Side-chain replacements in a minibinder against bacterial cytidine deaminase

The target is a bacterial cytidine deaminase.

Target sequence: MKTLLLNDLTDIELQMLNLATSVRENAYSPYSNYKVGAAVLGIDGEIYTGCNVESADFTLTSHAECVAIDSMVKSACYETKLLLVVLESLHSPTFPCGLCRQKISEFTPDNELKIISVNLDSESKIYKIYETNLTELLPNRFTSDNFLNL

Starting binder sequence: SRFERFLKREIKILLEYLEMAKEYYGDEKAEEIDEIYSKLEELYNRVENGEGEDLDLWNEYMELAREAKKKFPQ

A model of the two together, with the target as the first chain:
Amino acid sequence: MKTLLLNDLTDIELQMLNLATSVRENAYSPYSNYKVGAAVLGIDGEIYTGCNVESADFTLTSHAECVAIDSMVKSACYETKLLLVVLESLHSPTFPCGLCRQKISEFTPDNELKIISVNLDSESKIYKIYETNLTELLPNRFTSDNFLNL
Amino acid sequence: SRFERFLKREIKILLEYLEMAKEYYGDEKAEEIDEIYSKLEELYNRVENGEGEDLDLWNEYMELAREAKKKFPQ
């Protein structure tokens, strides 16, 4: 995991930052008031976005990363190349939750999916940008090979 | 820099958005639109001249973009 500057981002990553930041404003989070925006780059070269959609029944809550992946799948693209998330966090790196990491792993043929976490302060201004990958976050991922070959 | 080129493009797109907003809303919102438009032109010039830190320039752009989209939907 490392810290990035804005000028370290590629043109497509900057576009993903802009889109994820914009879609985060649409989050439906009346219960937590916590907003997340996500952008996924598919192998088709297209960017798919999502924001969190909360439910009073937390088991029905949709996470931004998962909404973005579902949008990609809705367009018949089944493989991710890059994930960018925008969320509030002041003092420590914040990354997708464990359940989201499992879903992301389903659409990432290897664990080398680059993940960019853009952390905002309480005024919605960028505080820090972190880079990691899925291998660091989910080293023992559950896969269809493991499931079928048990 | 790559970020500066990207930000200049995004500012130009937002300026065009405001030009269309001015046509759509007419005199009713022209002064509010012109205020944001002027701030974006100033920001563009600062980016063009290499003035300011990248994070500060981005955060200023995003605040203006959010305000423009919230006040002048179309």

Every structure and binding outcome described here is a computational prediction, not a measurement.

Round 1 tries A65M/K69Q in helix 3 of the starting binder, where neither A65 nor K69 keeps a lasting contact with the target. Predicted affinity decreases. M65 rests against target S22 and Q69 hydrogen-bonds to the same serine, so the contacts alone do not explain the decline. The starting design remains the current lead.

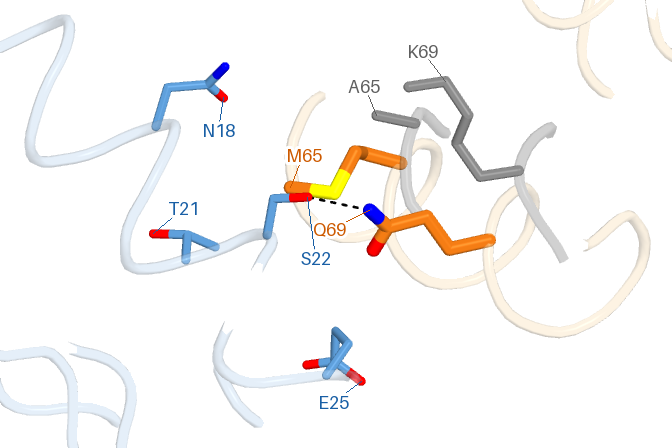
A65M/K69Q near target N18, T21, S22 and E25, with old side chains in gray, new ones in orange and target residues in blue. Only one of the repeated predictions is pictured each time, with dashes for its possible hydrogen bonds; the description keeps to bonds found in a majority of the models.

Round 2 makes S1N/F3Y. Binder S1 grazes target N7, while F3 in helix 1 lies against target L6 and N7 and makes a backbone hydrogen bond to N7. Predicted binding is essentially unchanged, and the pair is not kept. N1 sits more firmly against N7, and Y3 preserves the packing but not the hydrogen bond. Small gains and losses may cancel.

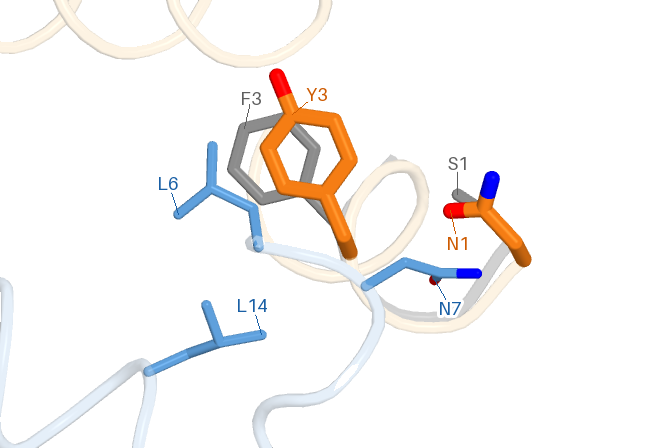
S1N/F3Y with target L6, N7 and L14.

Round 3 tests F6I/R66S. Binder F6 in helix 1 covers target L14 and Q15, and R66 in helix 3 meets target E25. Predicted affinity falls. I6 contacts target D11 and L14, S66 hardly reaches E25, and binder R2 loses its packing on target T10, D11 and L14. New polar contacts elsewhere, including a salt bridge from binder E63 to target K125, apparently cannot make up for the smaller side chains.

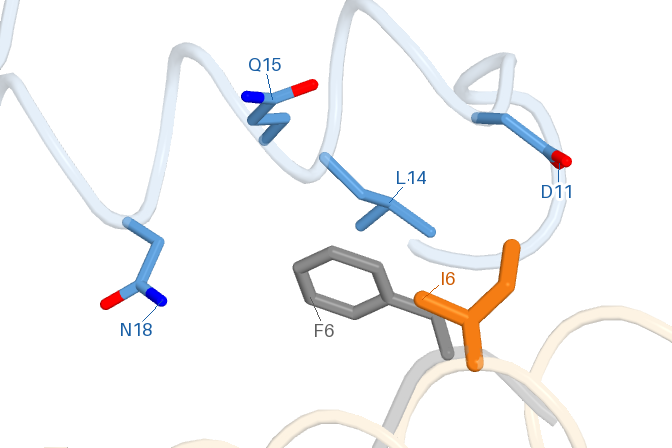
F6I with target D11, L14, Q15 and N18.

Round 4 introduces W58V/N59H in helix 3. Binder W58 spans target L6, L17, N18 and I126, while N59 touches target K125 and hydrogen-bonds to the backbone of I126. Predicted binding is greatly reduced, and the binder can no longer be placed reliably on the target. Valine probably cannot cover the largely hydrophobic patch under the indole ring, though the histidine may share the blame.

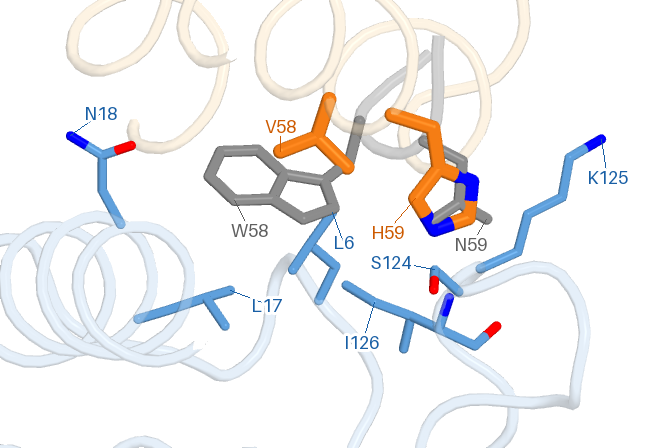
W58V/N59H with target L6, L17, N18, S124, K125 and I126.

In round 5 the replacements are N59I/Y61N. Binder N59 bonds to the backbone of target I126, and Y61, also in helix 3, only brushes target N18. Predicted affinity falls steeply, with no dependable model of the complex. Isoleucine has no side-chain group for hydrogen bonding, which is a plausible cause, but the loss of the tyrosine ring could also matter.

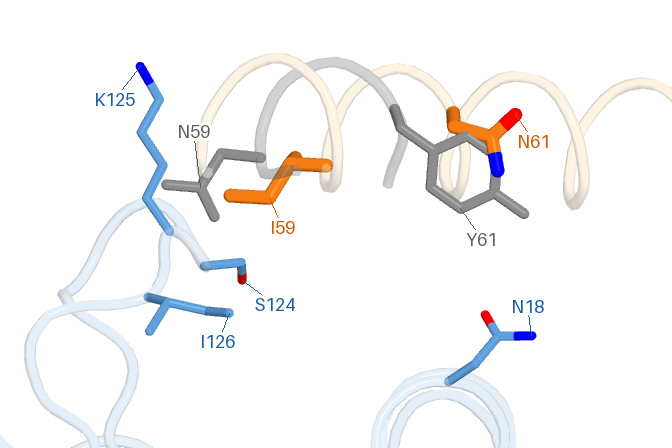
N59I/Y61N with target N18, S124, K125 and I126.

Round 6 places D54M/L55V near the start of helix 3. Both original residues touch target L6, and L55 also reaches target I126. The pair is expected to reduce affinity. M54 lies against target N7 instead, V55 retains only L6, and binder W58 loses its own contact with L6. Valine may be too short to bridge the hydrophobic side chains that leucine joins.

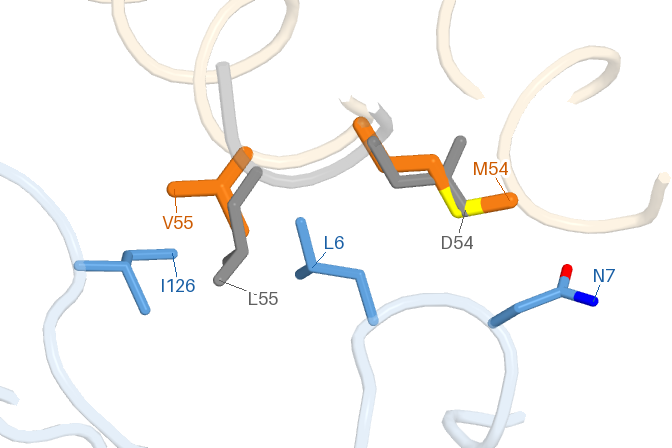
D54M/L55V with target L6, N7 and I126.

Round 7 examines R2K/D54L. Binder R2 hydrogen-bonds to the backbone of target N7 and L9 and lies along T10, D11 and L14, while binder D54 touches target L6. Predicted binding is reduced. Both new residues make only glancing contacts, and binder F3 loses its backbone bond to N7. Lysine keeps the charge but seems unable to stand in for arginine's broad guanidinium group, although its effect cannot be separated from that of D54L.

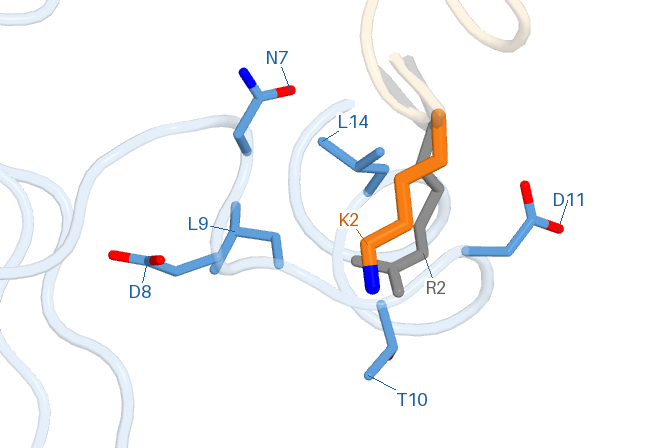
R2K with target N7, D8, L9, T10, D11 and L14.

Round 8 combines F6P/L55Q, replacing the binder ring over target L14 and Q15 and the leucine against target L6 and I126. There is a large decrease in predicted affinity, and the binding geometry becomes uncertain. Proline may distort helix 1, and glutamine brings a polar amide to a hydrophobic patch. Either could be enough.

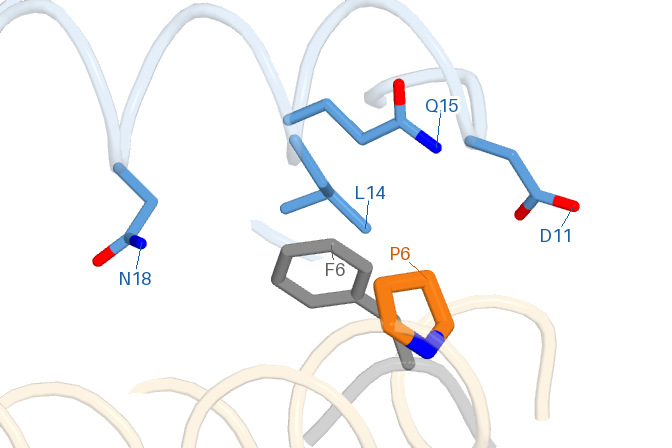
F6P with target D11, L14, Q15 and N18.

Round 9 tries M62A/K69Q in helix 3. Binder M62 rests on target T21, and K69 has no regular partner. Predicted affinity increases, and this design becomes the current lead. Q69 hydrogen-bonds to target S22, including its backbone, and to N26, a good match for an amide that both donates and accepts. A62 gives up the packing on T21, but binder W58 now reaches that threonine and Y61 hydrogen-bonds to target N18. Since K69Q also appears in round 1, the gain probably depends on its surroundings, with alanine perhaps letting the helix settle closer.

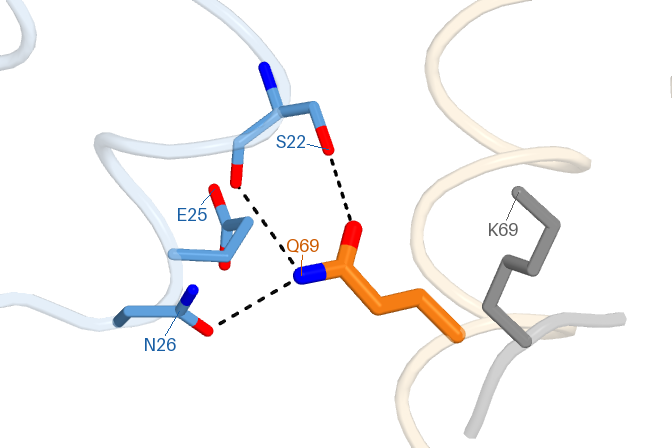
K69Q with target S22, E25 and N26.

Round 10 applies F6Y/Q69Y to the new lead, in which F6 covers target L14 and Q15 and Q69 bonds to target S22 and N26. Predicted affinity decreases. Y6 keeps the packing and adds hydrogen bonds to target N18 and the backbone of L14, but Y69 finds no stable contact and binder W58 leaves target T21. Losing the glutamine's bonds likely outweighs anything the hydroxyl at position 6 offers.

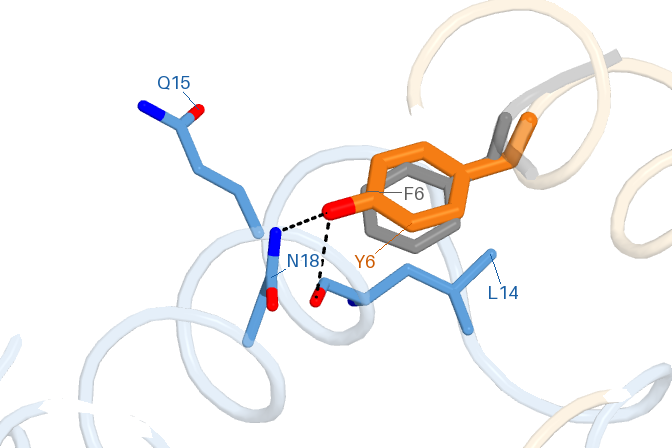
F6Y with target L14, Q15 and N18.

Round 11 tests F6Y/L55E, again changing the ring over target L14 and Q15, this time along with the leucine that meets target L6 and I126. Predicted binding is sharply reduced, and no trustworthy arrangement of the complex emerges. Y6 still allows a defined interface in round 10, so suspicion falls mainly on E55, whose charge would be costly to bury against hydrophobic side chains.

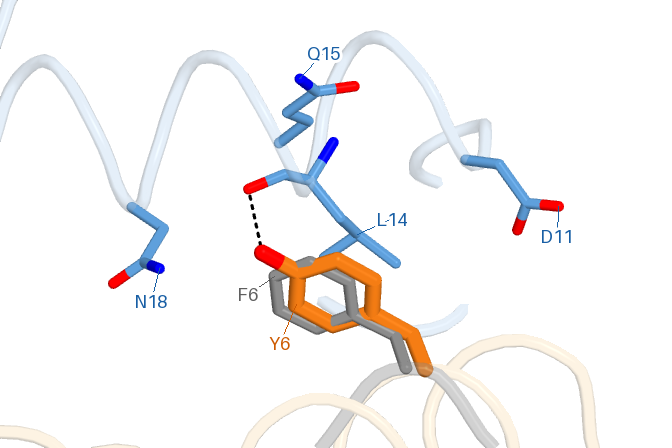
F6Y with target D11, L14, Q15 and N18.

Round 12 makes F3L/D54E. In the current lead both positions touch target L6, and F3 has its backbone bond to target N7. These replacements are expected to reduce affinity. L3 contacts target L6 and L14 without that bond, E54 moves to N7, and binder W58 loses target T21. Even conservative changes here may shift how the helices sit.

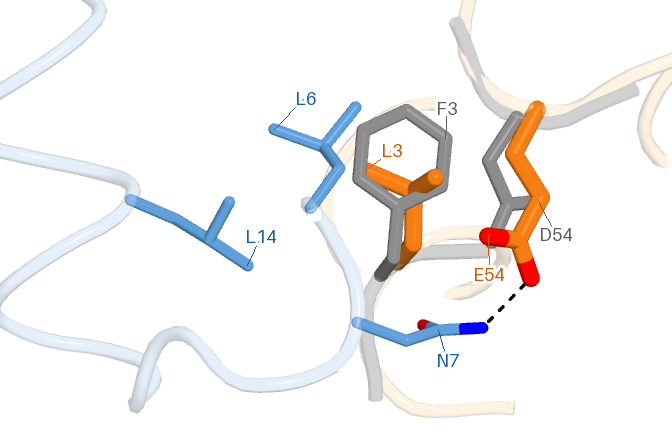
F3L/D54E with target L6, N7 and L14.

Round 13 introduces E4R/A65M, in helices 1 and 3, where neither original residue consistently touches the target. Predicted affinity rises, and both replacements join the current lead. R4 makes no lasting contact either, whereas M65 lies across target T21 and S22. Binder E10 gains packing on target N18 and Q69 on S22, although Q69 loses its bond to target N26 and R2 its salt bridge to target D11. Methionine is the likelier contributor, but it is not tested alone. The contrast with round 1 suggests that M65 may fit better once the bulky M62, a helical turn away, is gone.

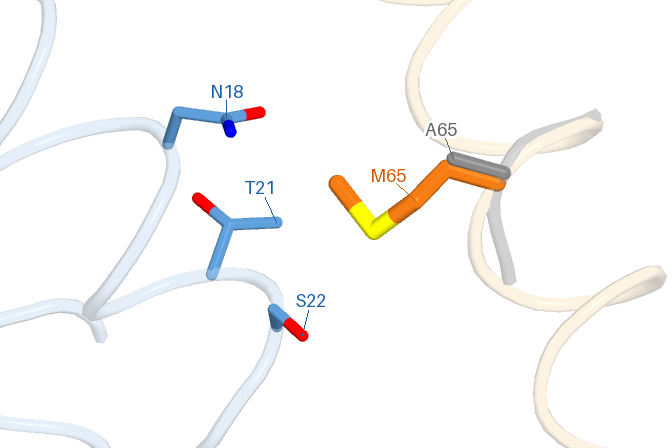
A65M with target N18, T21 and S22.

Round 14 turns to S1T/F3K. Binder S1 skims target N7, and F3 sits against target L6 and N7. Predicted affinity falls a long way, leaving the binder's position unresolved. Serine to threonine is a mild change at the chain's end, so the more probable cause is a charged lysine where a ring had covered the target's leucine.

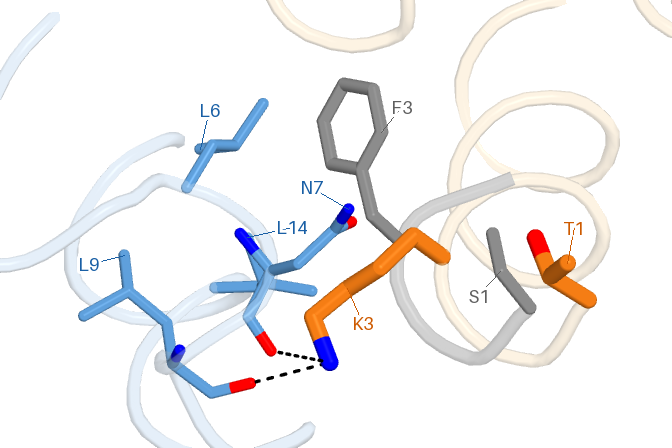
S1T/F3K with target L6, N7, L9 and L14.

In round 15 the pair is R5K/M65Y. Binder R5 in helix 1 has no persistent target contact, and M65 covers target T21 and S22. Predicted binding is much reduced. K5 is likewise unengaged, and Y65 keeps only S22. Binder Y61 loses its bond to target N18, E10 its packing there, and Q69 its bond to the S22 backbone. A rigid ring may pry apart surfaces that flexible methionine can fit between.

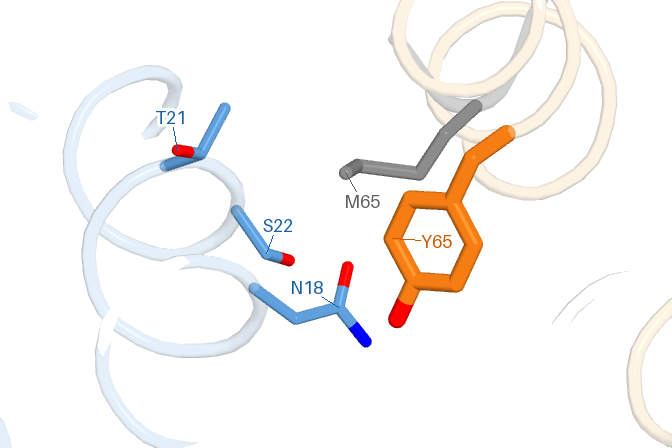
M65Y with target N18, T21 and S22.

Round 16 examines F6L/R66E. Binder F6 lies on target L14 and Q15, and R66 on target E25. Predicted affinity decreases markedly. The new leucine contacts target D11 and L14 instead, while E66 puts a negative charge next to E25. Binder R2 also loses L14, and W58 loses target T21. Charge repulsion probably compounds the loss of the aromatic ring.

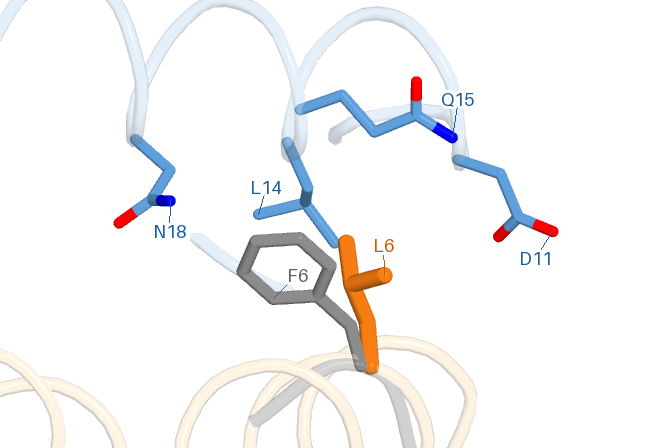
F6L with target D11, L14, Q15 and N18.

Round 17 tries R2V/L55M. Binder R2 bonds to the backbone of target N7 and L9 and runs along T10, D11 and L14, and binder L55 bridges target L6 and I126. Predicted binding is about the same, so the current lead stays. M55 preserves the bridge, while V2 touches only D11. Binder R9 forms a salt bridge with D11 and F3 reaches L14, which may compensate. The arginine at position 2 thus appears replaceable in this setting.

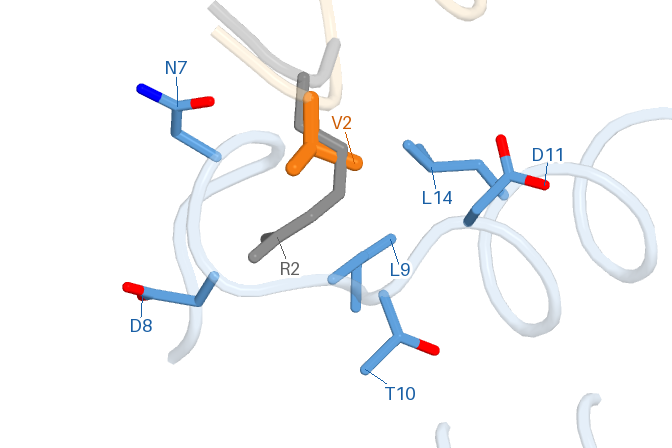
R2V with target N7, D8, L9, T10, D11 and L14.

Round 18 makes Y61F/A62L. Binder Y61 hydrogen-bonds to target N18, and A62 is just within reach of target T21. The combination is expected to reduce affinity substantially. F61, lacking the hydroxyl, no longer holds on to the target. L62 takes up T21 while binder W58 and M65 both lose it, and E10 loses its packing on N18. The missing bond and renewed crowding at position 62 may both contribute.

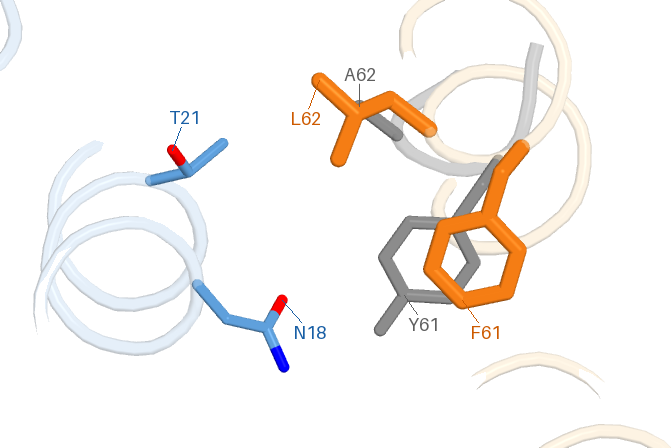
Y61F/A62L with target N18 and T21.

Round 19 tests F6L/R66K, replacing the ring on target L14 and Q15 and the arginine beside target E25. Predicted affinity falls, and the current lead is retained. K66 still touches E25, but the new leucine again trades Q15 for target D11, and binder R2 loses its packing on target T10, D11 and L14. This design differs from that of round 16 only at position 66, so its milder decline supports a preference for positive over negative charge there.

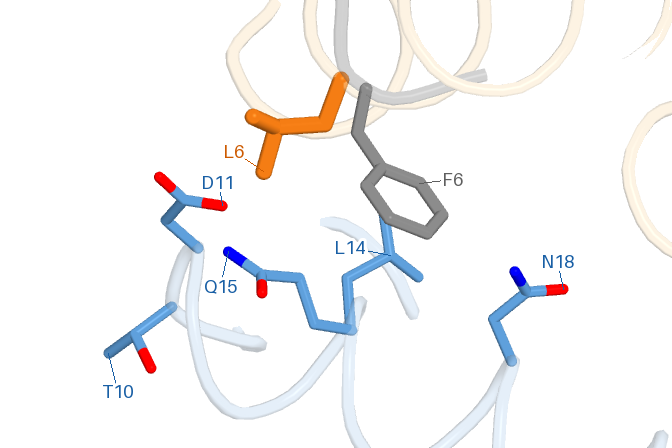
F6L with target T10, D11, L14, Q15 and N18.

The best design overall is the one from round 13, which carries E4R/M62A/A65M/K69Q. Its predicted binding is greatly improved over the start, and its interface is modelled with confidence.

Final binder sequence: SRFRRFLKREIKILLEYLEMAKEYYGDEKAEEIDEIYSKLEELYNRVENGEGEDLDLWNEYAELMREAQKKFPQ

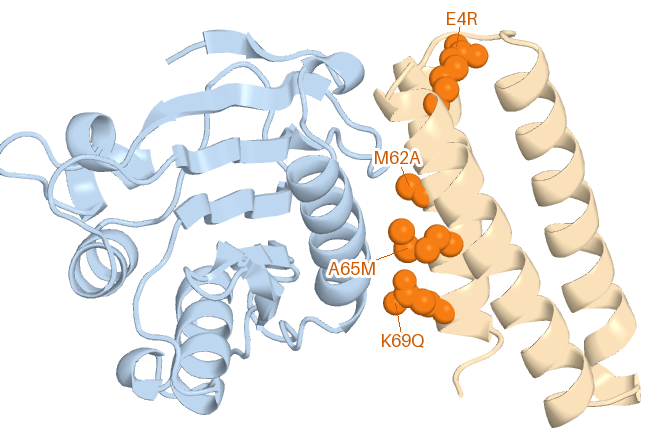
The whole final complex, with the target in pale blue, the binder in pale orange and side chains that differ from the start as orange spheres.

The predictions favor a binder that covers the target's hydrophobic L6, L14, L17 and I126 with helices 1 and 3. Because the replacements come in pairs, most preferences at single positions are inferences. On the binder, they point to aromatic rings at positions 3 and 6, leucine or methionine at 55, and tryptophan at 58. Around this core they favor hydrogen-bonding side chains: N59 for the backbone of target I126, E10 and Y61 for target N18, and Q69 for target S22. Binder R2 bonds to the target backbone at N7 and L9, though other contacts seem able to substitute. Facing target T21 and S22, the preferred combination is a small residue at 62 with a flexible methionine at 65, and target E25 is best matched by a positive side chain at 66.

The predictions argue against charged or polar replacements for binder F3 and L55, proline or smaller aliphatic residues at 6, and a small side chain at 58. They also disfavor bulk at 62, tyrosine at 65 or 69, negative charge at 66, and removal of the hydrogen-bonding groups at 59 and 61.